Changes to a nanobody modelled against DivK

The target was the bacterial polar-differentiation response regulator DivK: MKGNVTKQKPCVLIVEDDKENQKYLGLILKKNYDVEFCDSSTSFFDLLAQKQYSAIIMDITLKGEKNGLELTRELKNSKVYKNIPVVALSAHVFSQDRTKALDAGVKVYLTKPVDNKTLINTLHNLVKPGVIKK

The starting binder was a 121-residue nanobody (VHH): QVQLQESGGGLVQAGGSLRLSCAASGTTVSDNIMGWYRQAPGKEREFVAAILSSGYTIYADSVKGRFTISRDNAKNTVYLQMNSLKPEDTAVYYCAVNRGYGLRSGNAEYWGQGTQVTVSS

Here is the predicted structure of the unmutated complex.
């Protein structure tokens, strides 16, 4: 349709290197969000620079040169990106892992396996409704 | 008022080097995503390189390994070191402050006036 303003879904970047977890997270979120995946630390900032993301879901046990906490610290050191909320997903349940994530600038820490309702509600509370300006 | 002033362009032989400078005023280069773009006659403007506020650098495939973006925060200046220049690098080069998305498509808030680079064969 020509000339209309289309209400766009907020875009969420999921940093996750497990393909089955990517598929699962995509299925539960795609109704309300445009979902994009990042499977490595080497592409993270290149992807950030291409699209406007309303939130990041970060698997903090991401393998590679930089883990999810290191990526989060770098994100939070960026004046341009520091306000993008980060939801951490972790298999680690101990309190010191949670504390390290919050100190890195994670907004919400969720343990795996994450309940669908919990994840959806978490994103709802973090991603404010609005028109995404081009 | 944000202003970006490019300098350092010129005529150079293929295989040679040039260093472009972009002096910024009214904004702090380290707080922004600073980019270099170029436009050859009759072609669309294309992405060359960017440096993010974190210091992370991004390059177009066509210049990777030959060009280096850097900045001097004390001088509020961004640089583009261009080595192993080819005739295909001939273009007007623009400094820009990127909006934080659409980097490779040139979604910039502020543009410089451009500096001409001409690479002769």
């Amino acid at each position: 349709m020509k000339g209309n303003v289309t209400k766009q879904k907020p875009c969420v970047l999921i940093v996750e290197d497990d393909k089955e977890n990517q598929k699962y997270l995509g299925l539960i979120l795609k109704k309300n969000y445009d979902v994009e995946f990042c499977d490595s630390s080497t592409s993270f900032f290149d992807l950030l620079a291409q699209k406007q993301y309303s939130a990041i879901i970060m698997d903090i046990t991401l393998k590679g040169e930089k883990n999810g906490l290191e990526l989060t610290r770098e994100l939070k050191n960026s004046k341009v990106y520091k306000n993008i909320p980060v939801v951490a997903l972790s298999a680690h349940v101990f309190s010191q892992d949670r504390t390290k994530a919050l100190d890195a600038g994670v907004k919400v820490y969720l343990t795996k396996p994450v309940d669908n309702k919990t994840l959806i509600n978490t994103l709802h509370n973090l991603v404010k409704p609005g028109v995404i300006k081009k | 008022q944000v202003q970006l002033q490019e300098s350092g362009g010129g005529l150079v032989q293929a295989g040679g080097s040039l260093r472009l400078s972009c002096a910024a005023s009214g904004t702090t280069v380290s707080d922004n995503i600073m980019g270099w773009y170029r436009q050859a006659p009759g072609k669309e403007r294309e992405f060359v390189a960017a440096i993010l506020s974190s210091g992370y650098t991004i390059y177009a495939d066509s210049v990777k390994g030959r060009f280096t973006i850097s900045r001097d925060n004390a001088k509020n200046t961004v640089y583009l070191q261009m080595n192993s220049l080819k005739p295909e690098d001939t273009a007007v080069y623009y400094c820009a402050v990127n909006r934080g998305y659409g980097l490779r498509s040139g979604n910039a808030e502020y543009w410089g006036q451009g500096t001409q680079v001409t690479v002769s064969s």

The site comprised helical target residues (Thr42, Phe45, Asp46, Leu48, Ala49, Gln50, Glu74, Leu75, Asn77) and loop residues (Lys51, Gln52, Ser78 to Tyr81). The binder's CDR1 met the target's Lys79 to Tyr81, CDR2 reached from the Phe45 helix to Ser78, and CDR3 lay along Asp46 to Gln52 and touched Tyr81. Residues are numbered sequentially along each chain, not by an antibody scheme.

All structures and binding outcomes here were computed, and none was measured. Each candidate was made from the running best, initially the starting binder, and compared with it.

1. L52Y and R104K were predicted to destabilize the complex greatly. In CDR2, Leu52 had packed against the target's Phe45. In CDR3, Arg104 had formed a salt bridge with the target's Asp46 and met Gln50 through packing and a backbone hydrogen bond. The candidate could not be placed reliably, so its contacts were unknown. Tyrosine may have crowded Phe45, or lysine, though still positive, may have lacked arginine's reach and broad charged group.

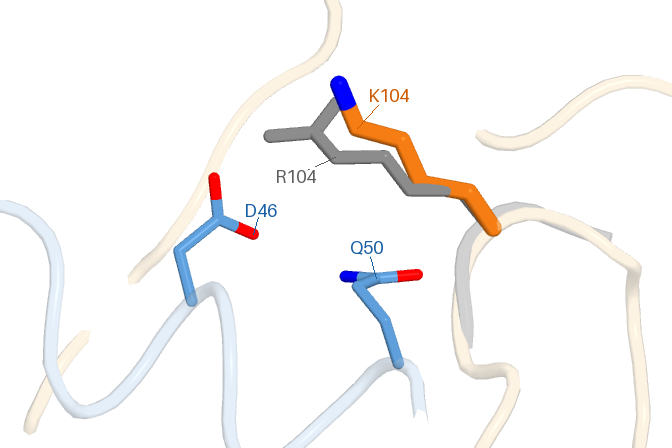
R104K laid onto the earlier pose near target Asp46 and Gln50, with the old side chain gray, the new one orange and target residues blue. Only one of the repeated predictions is pictured each time, with dashes for its possible hydrogen bonds; the text follows the consensus of the predictions, so the two can differ.

2. The pair S53H and L103Q was expected to hurt considerably. Ser53 in CDR2 had hydrogen-bonded to the target's Ser78, while Leu103 in CDR3 had rested on the target's Ala49 and shared a main-chain hydrogen bond with it. No dependable pose emerged. Histidine's ring may have fitted poorly against the loop, and polar glutamine may have been a weaker partner for alanine's methyl group.

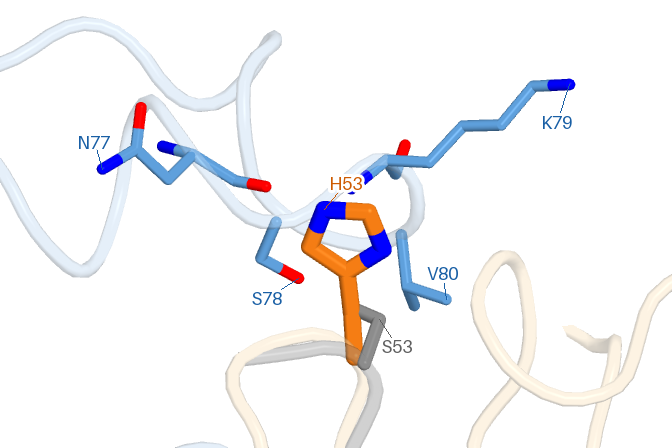
S53H overlaid on the earlier pose beside target Asn77 to Val80.

3. With Y101P and L103N, both in CDR3, the complex was predicted to be much less stable. Tyr101 had lain against the target's Lys51 and Gln52, and Leu103 against Ala49. Although the new arrangement was uncertain, proline removes an aromatic surface and restricts the backbone, and asparagine is polar. Either could have unsettled this closely engaged loop.

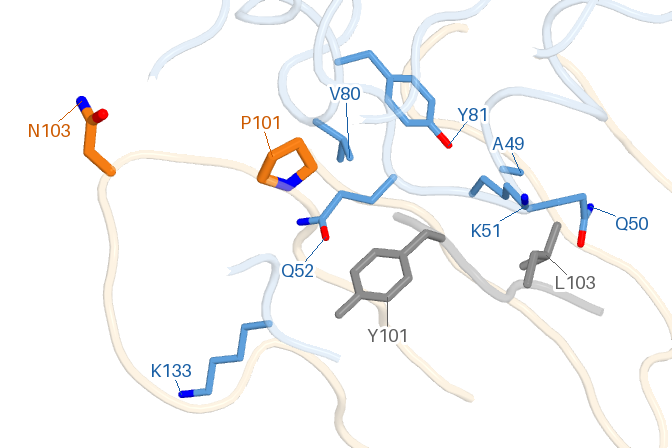
Y101P and L103N on the earlier pose, with target Ala49 to Gln52, Val80 and Tyr81.

4. G100S together with R104N was expected to hurt badly. The backbone of Gly100 in CDR3 had hydrogen-bonded to the target's Tyr81, and Arg104 had paired with Asp46. The model did not settle on a binding mode. Short, neutral asparagine cannot supply that salt bridge, and serine may have disfavored a backbone shape open to glycine.

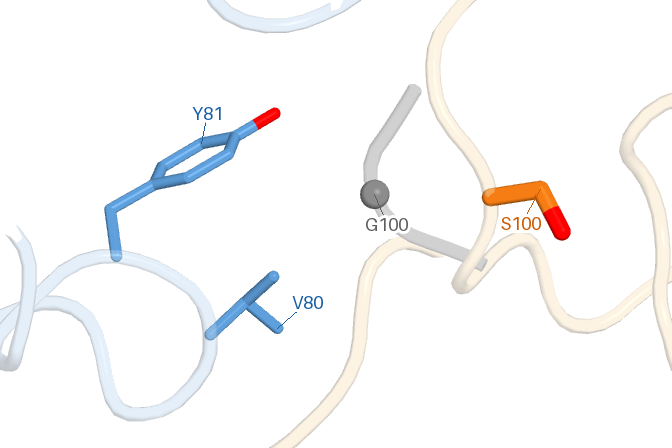
G100S superimposed on the earlier pose near target Val80 and Tyr81.

5. Combining G100S with L103K was predicted to destabilize the complex severely. The changes fell where the binder had met the target's Tyr81 and Ala49, and no trustworthy pose showed what remained. Lysine introduced charge at a nonpolar contact. Serine had now appeared in two unfavorable candidates, but neither isolated its effect.

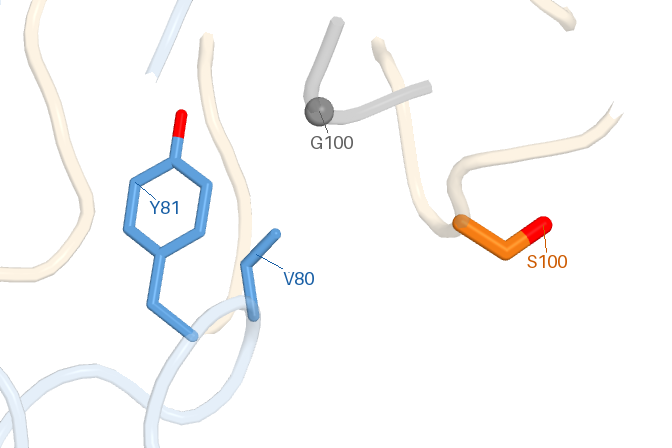
G100S from this candidate, set on the earlier pose by target Val80 and Tyr81.

6. S54N and E109A were predicted to stabilize the complex greatly. Ser54 in CDR2 had only grazed the target's Glu74, whereas Asn54 hydrogen-bonded to its backbone and packed against Ser78. The binder's Ser53 also gained a hydrogen bond to the backbone of the target's Lys79. CDR3 position 109 had no lasting contact before or after. The longer reach of the amide offered a plausible explanation, although an indirect effect of Ala109 was not excluded. This candidate became the running best.

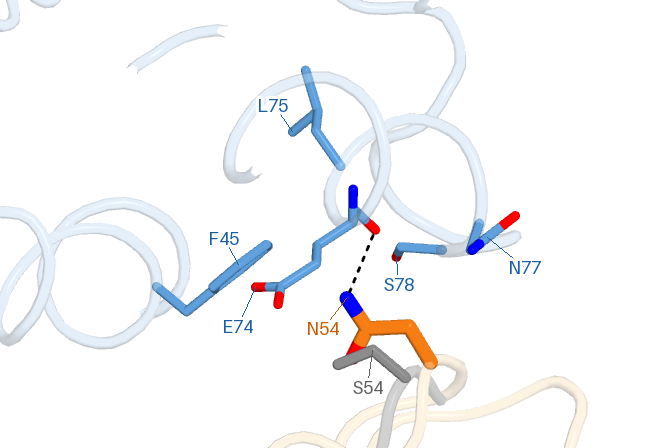
S54N with target Phe45, Glu74, Leu75, Asn77 and Ser78.

7. A large destabilization was predicted for N54L with L103A. Asn54 had bonded to the backbone of the target's Glu74, which a leucine side chain of similar size cannot do. Alanine at 103 offered less surface to the target's Ala49 than leucine had. Both explanations remained inferences because the pose was unreliable.

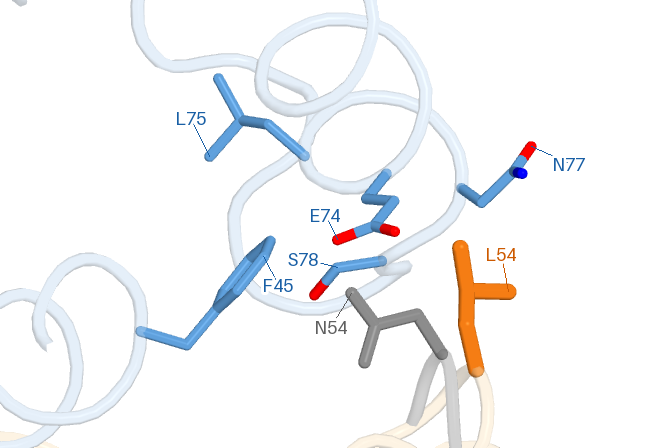
N54L laid onto the earlier pose among target Phe45, Glu74, Leu75, Asn77 and Ser78.

8. The adjacent changes L103T and R104L were expected to hurt markedly. The original residues had engaged the target's Asp46, Ala49 and Gln50, and the candidate could not be positioned with confidence. Leucine at 104 gave up the charge that complemented Asp46, while threonine, short and branched beside the backbone, may have covered Ala49 poorly.

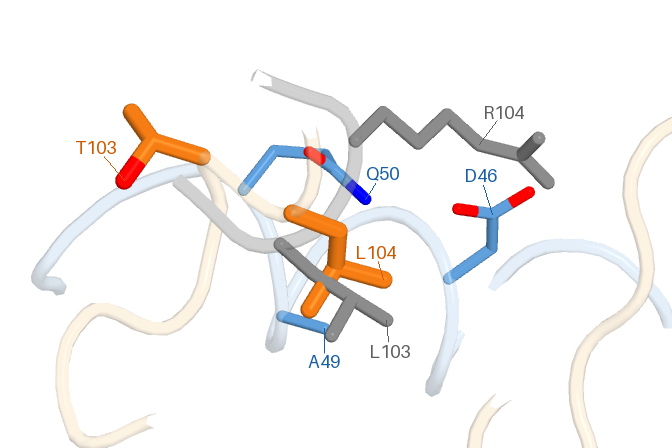
R104L and L103T on the earlier pose, facing target Asp46, Ala49 and Gln50.

9. I33V and N98G were expected to help. In CDR1, Ile33 had packed against the target's Val80 and Tyr81, and the smaller Val33 kept only Val80. Position 98 in CDR3 made no persistent contact in either form. The contacts therefore did not explain the gain, though glycine may have let CDR3 settle more easily. Both changes entered the running best.

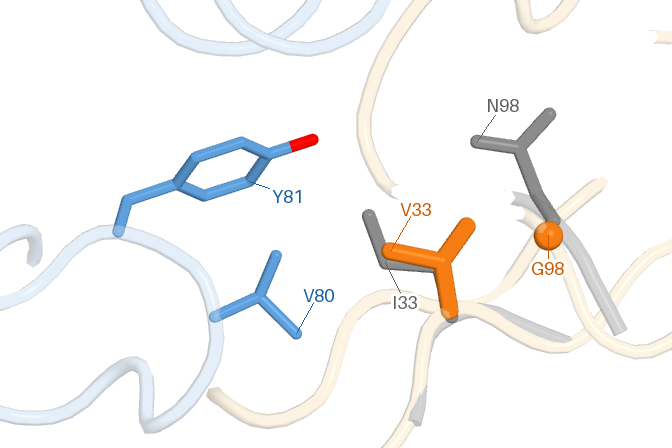
I33V and N98G with target Val80 and Tyr81.

10. Y56L paired with L103I was predicted to destabilize the complex substantially. Tyr56 in CDR2 had hydrogen-bonded to the backbone of the target's Thr42 and packed on Phe45, and leucine has neither its hydroxyl nor its ring. Isoleucine kept position 103 hydrophobic but altered the shape that had met the target's Ala49. With no credible pose, the two effects could not be separated.

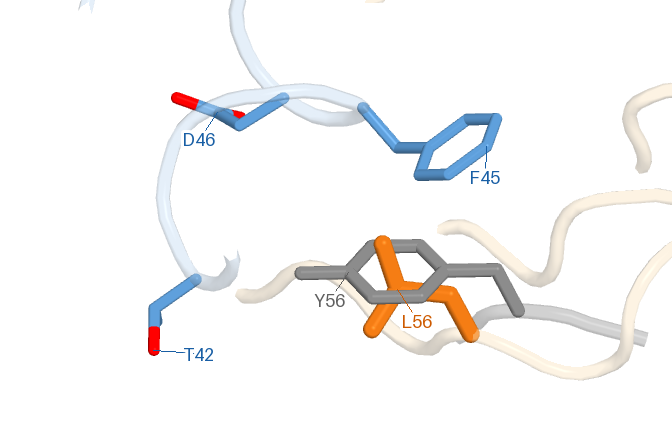
Y56L near target Thr42, Phe45 and Asp46.

11. Y56V and R104M were expected to hurt greatly. Valine was probably too short to replace Tyr56 against the target's Phe45, and its side chain could not bond to Thr42. Methionine retained much of arginine's length but none of the charge that had attracted the target's Asp46. The binding geometry was left unresolved.

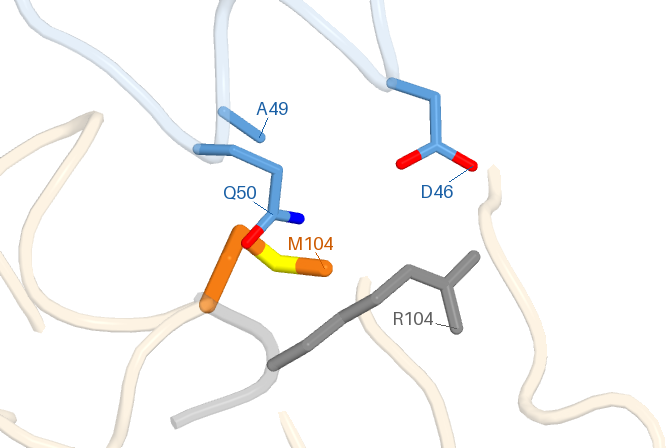
R104M overlaid on the earlier pose by target Asp46, Ala49 and Gln50.

12. For V33I and N54S, both returns to starting residues, the predicted complex was far less stable. Ile33 regained the target's Tyr81 alongside Val80. Ser54, however, lost the hydrogen bond to the target's Glu74 backbone and the packing that Asn54 had made on Asn77 and Ser78. The binder's Ser53 also lost its bond to the Lys79 backbone. This mirrored candidate 6 and, since Ala109 was still present, strengthened the inference that Asn54 mattered.

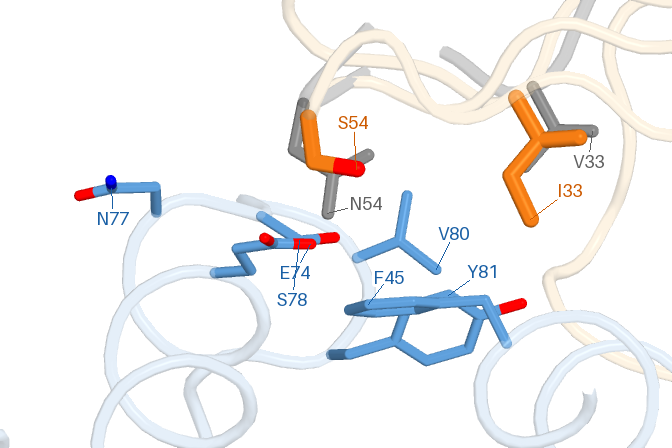
V33I and N54S with target Phe45, Glu74, Asn77, Ser78, Val80 and Tyr81.

13. Introducing V33D and G98L was expected to hurt sharply. Val33 had made a nonpolar contact with the target's Val80, where burying an aspartate would probably be costly. Gly98 had stayed clear of the target, but leucine there might have crowded the base of CDR3. No reliable pose was available to check either idea.

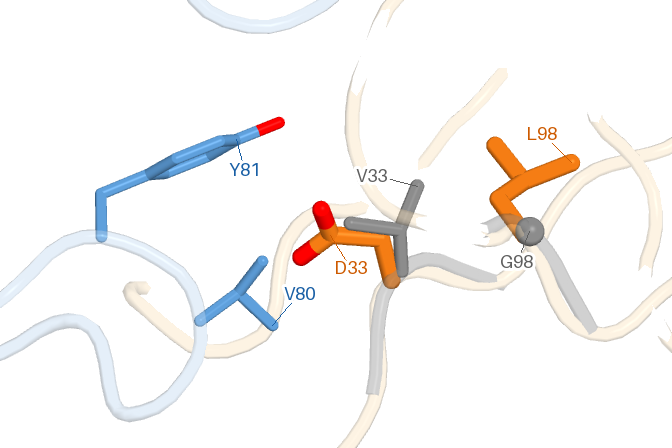
V33D and G98L set on the earlier pose near target Val80 and Tyr81.

14. D31G with L103Y was predicted to destabilize the complex heavily. Asp31 in CDR1 had packed against the target's Lys79 and formed a salt bridge with it, and glycine removed that side chain altogether. Tyrosine may have been too bulky for the place Leu103 had held on the target's Ala49. The candidate's placement was uncertain.

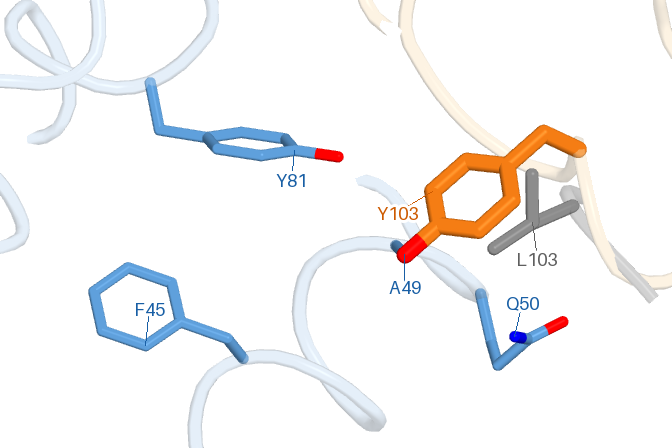
L103Y laid onto the earlier pose among target Phe45, Ala49, Gln50 and Tyr81.

15. S53D and N107D were predicted to stabilize the complex. Asp53 kept serine's hydrogen bonds to the target's Ser78 and Lys79 backbone, added one to the Val80 backbone, and packed against Ser78 and Val80. The binder's Val33 now touched the target's Tyr81. CDR3 position 107 remained without a stable contact. A compact carboxylate probably suited the loop's backbone NH groups, though Asp107 may also have contributed. Both changes were kept.

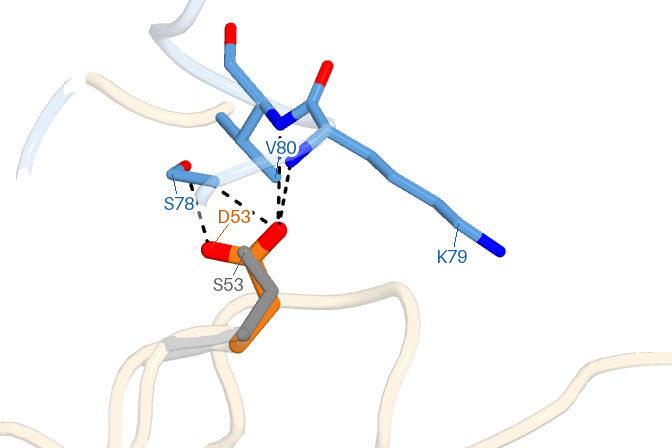
S53D beside target Ser78, Lys79 and Val80.

Candidate 15 was the best overall. It carried I33V, S53D, S54N, N98G, N107D and E109A, had a confidently modelled interface, and was predicted to form a much more stable complex than the starting binder.

Its sequence was: QVQLQESGGGLVQAGGSLRLSCAASGTTVSDNVMGWYRQAPGKEREFVAAILDNGYTIYADSVKGRFTISRDNAKNTVYLQMNSLKPEDTAVYYCAVGRGYGLRSGDAAYWGQGTQVTVSS

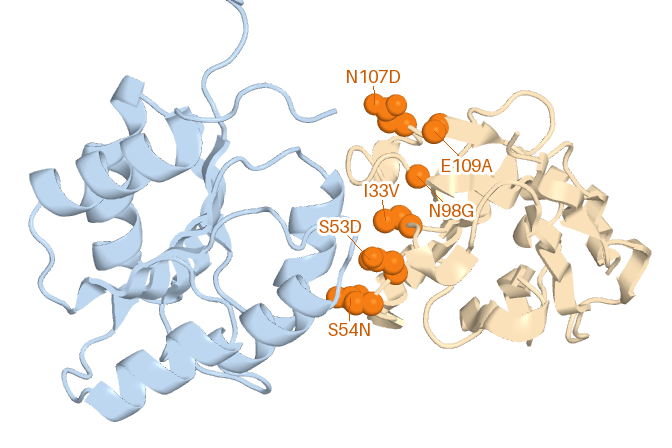
The whole final complex, with the target pale blue, the binder pale orange and side chains that differ from the start as orange spheres.

The predictions favored compact polar side chains where CDR2 met the target's Glu74 to Val80 backbone, namely Asp53 and Asn54. Around the target's Phe45 they favored retaining Leu52 and the ring and hydroxyl of Tyr56. In CDR1, they favored an acidic residue at 31 opposite the target's Lys79 and a small hydrophobic one at 33 against Val80 and Tyr81. In CDR3, they favored keeping Gly100 to Arg104 intact, with backbone bonds to the target's Ala49, Gln50 and Tyr81, Tyr101 against Lys51 and Gln52, Leu103 on Ala49, and Arg104 paired with Asp46.

Because changes always came in pairs, these preferences were inferences. On that evidence, the predictions argued against histidine at binder position 53, serine or leucine at 54, aspartate at 33, aliphatic residues at 56 and loss of either salt bridge. Every candidate that replaced Leu103 or Arg104, even with similar chemistry, was predicted to be much less stable.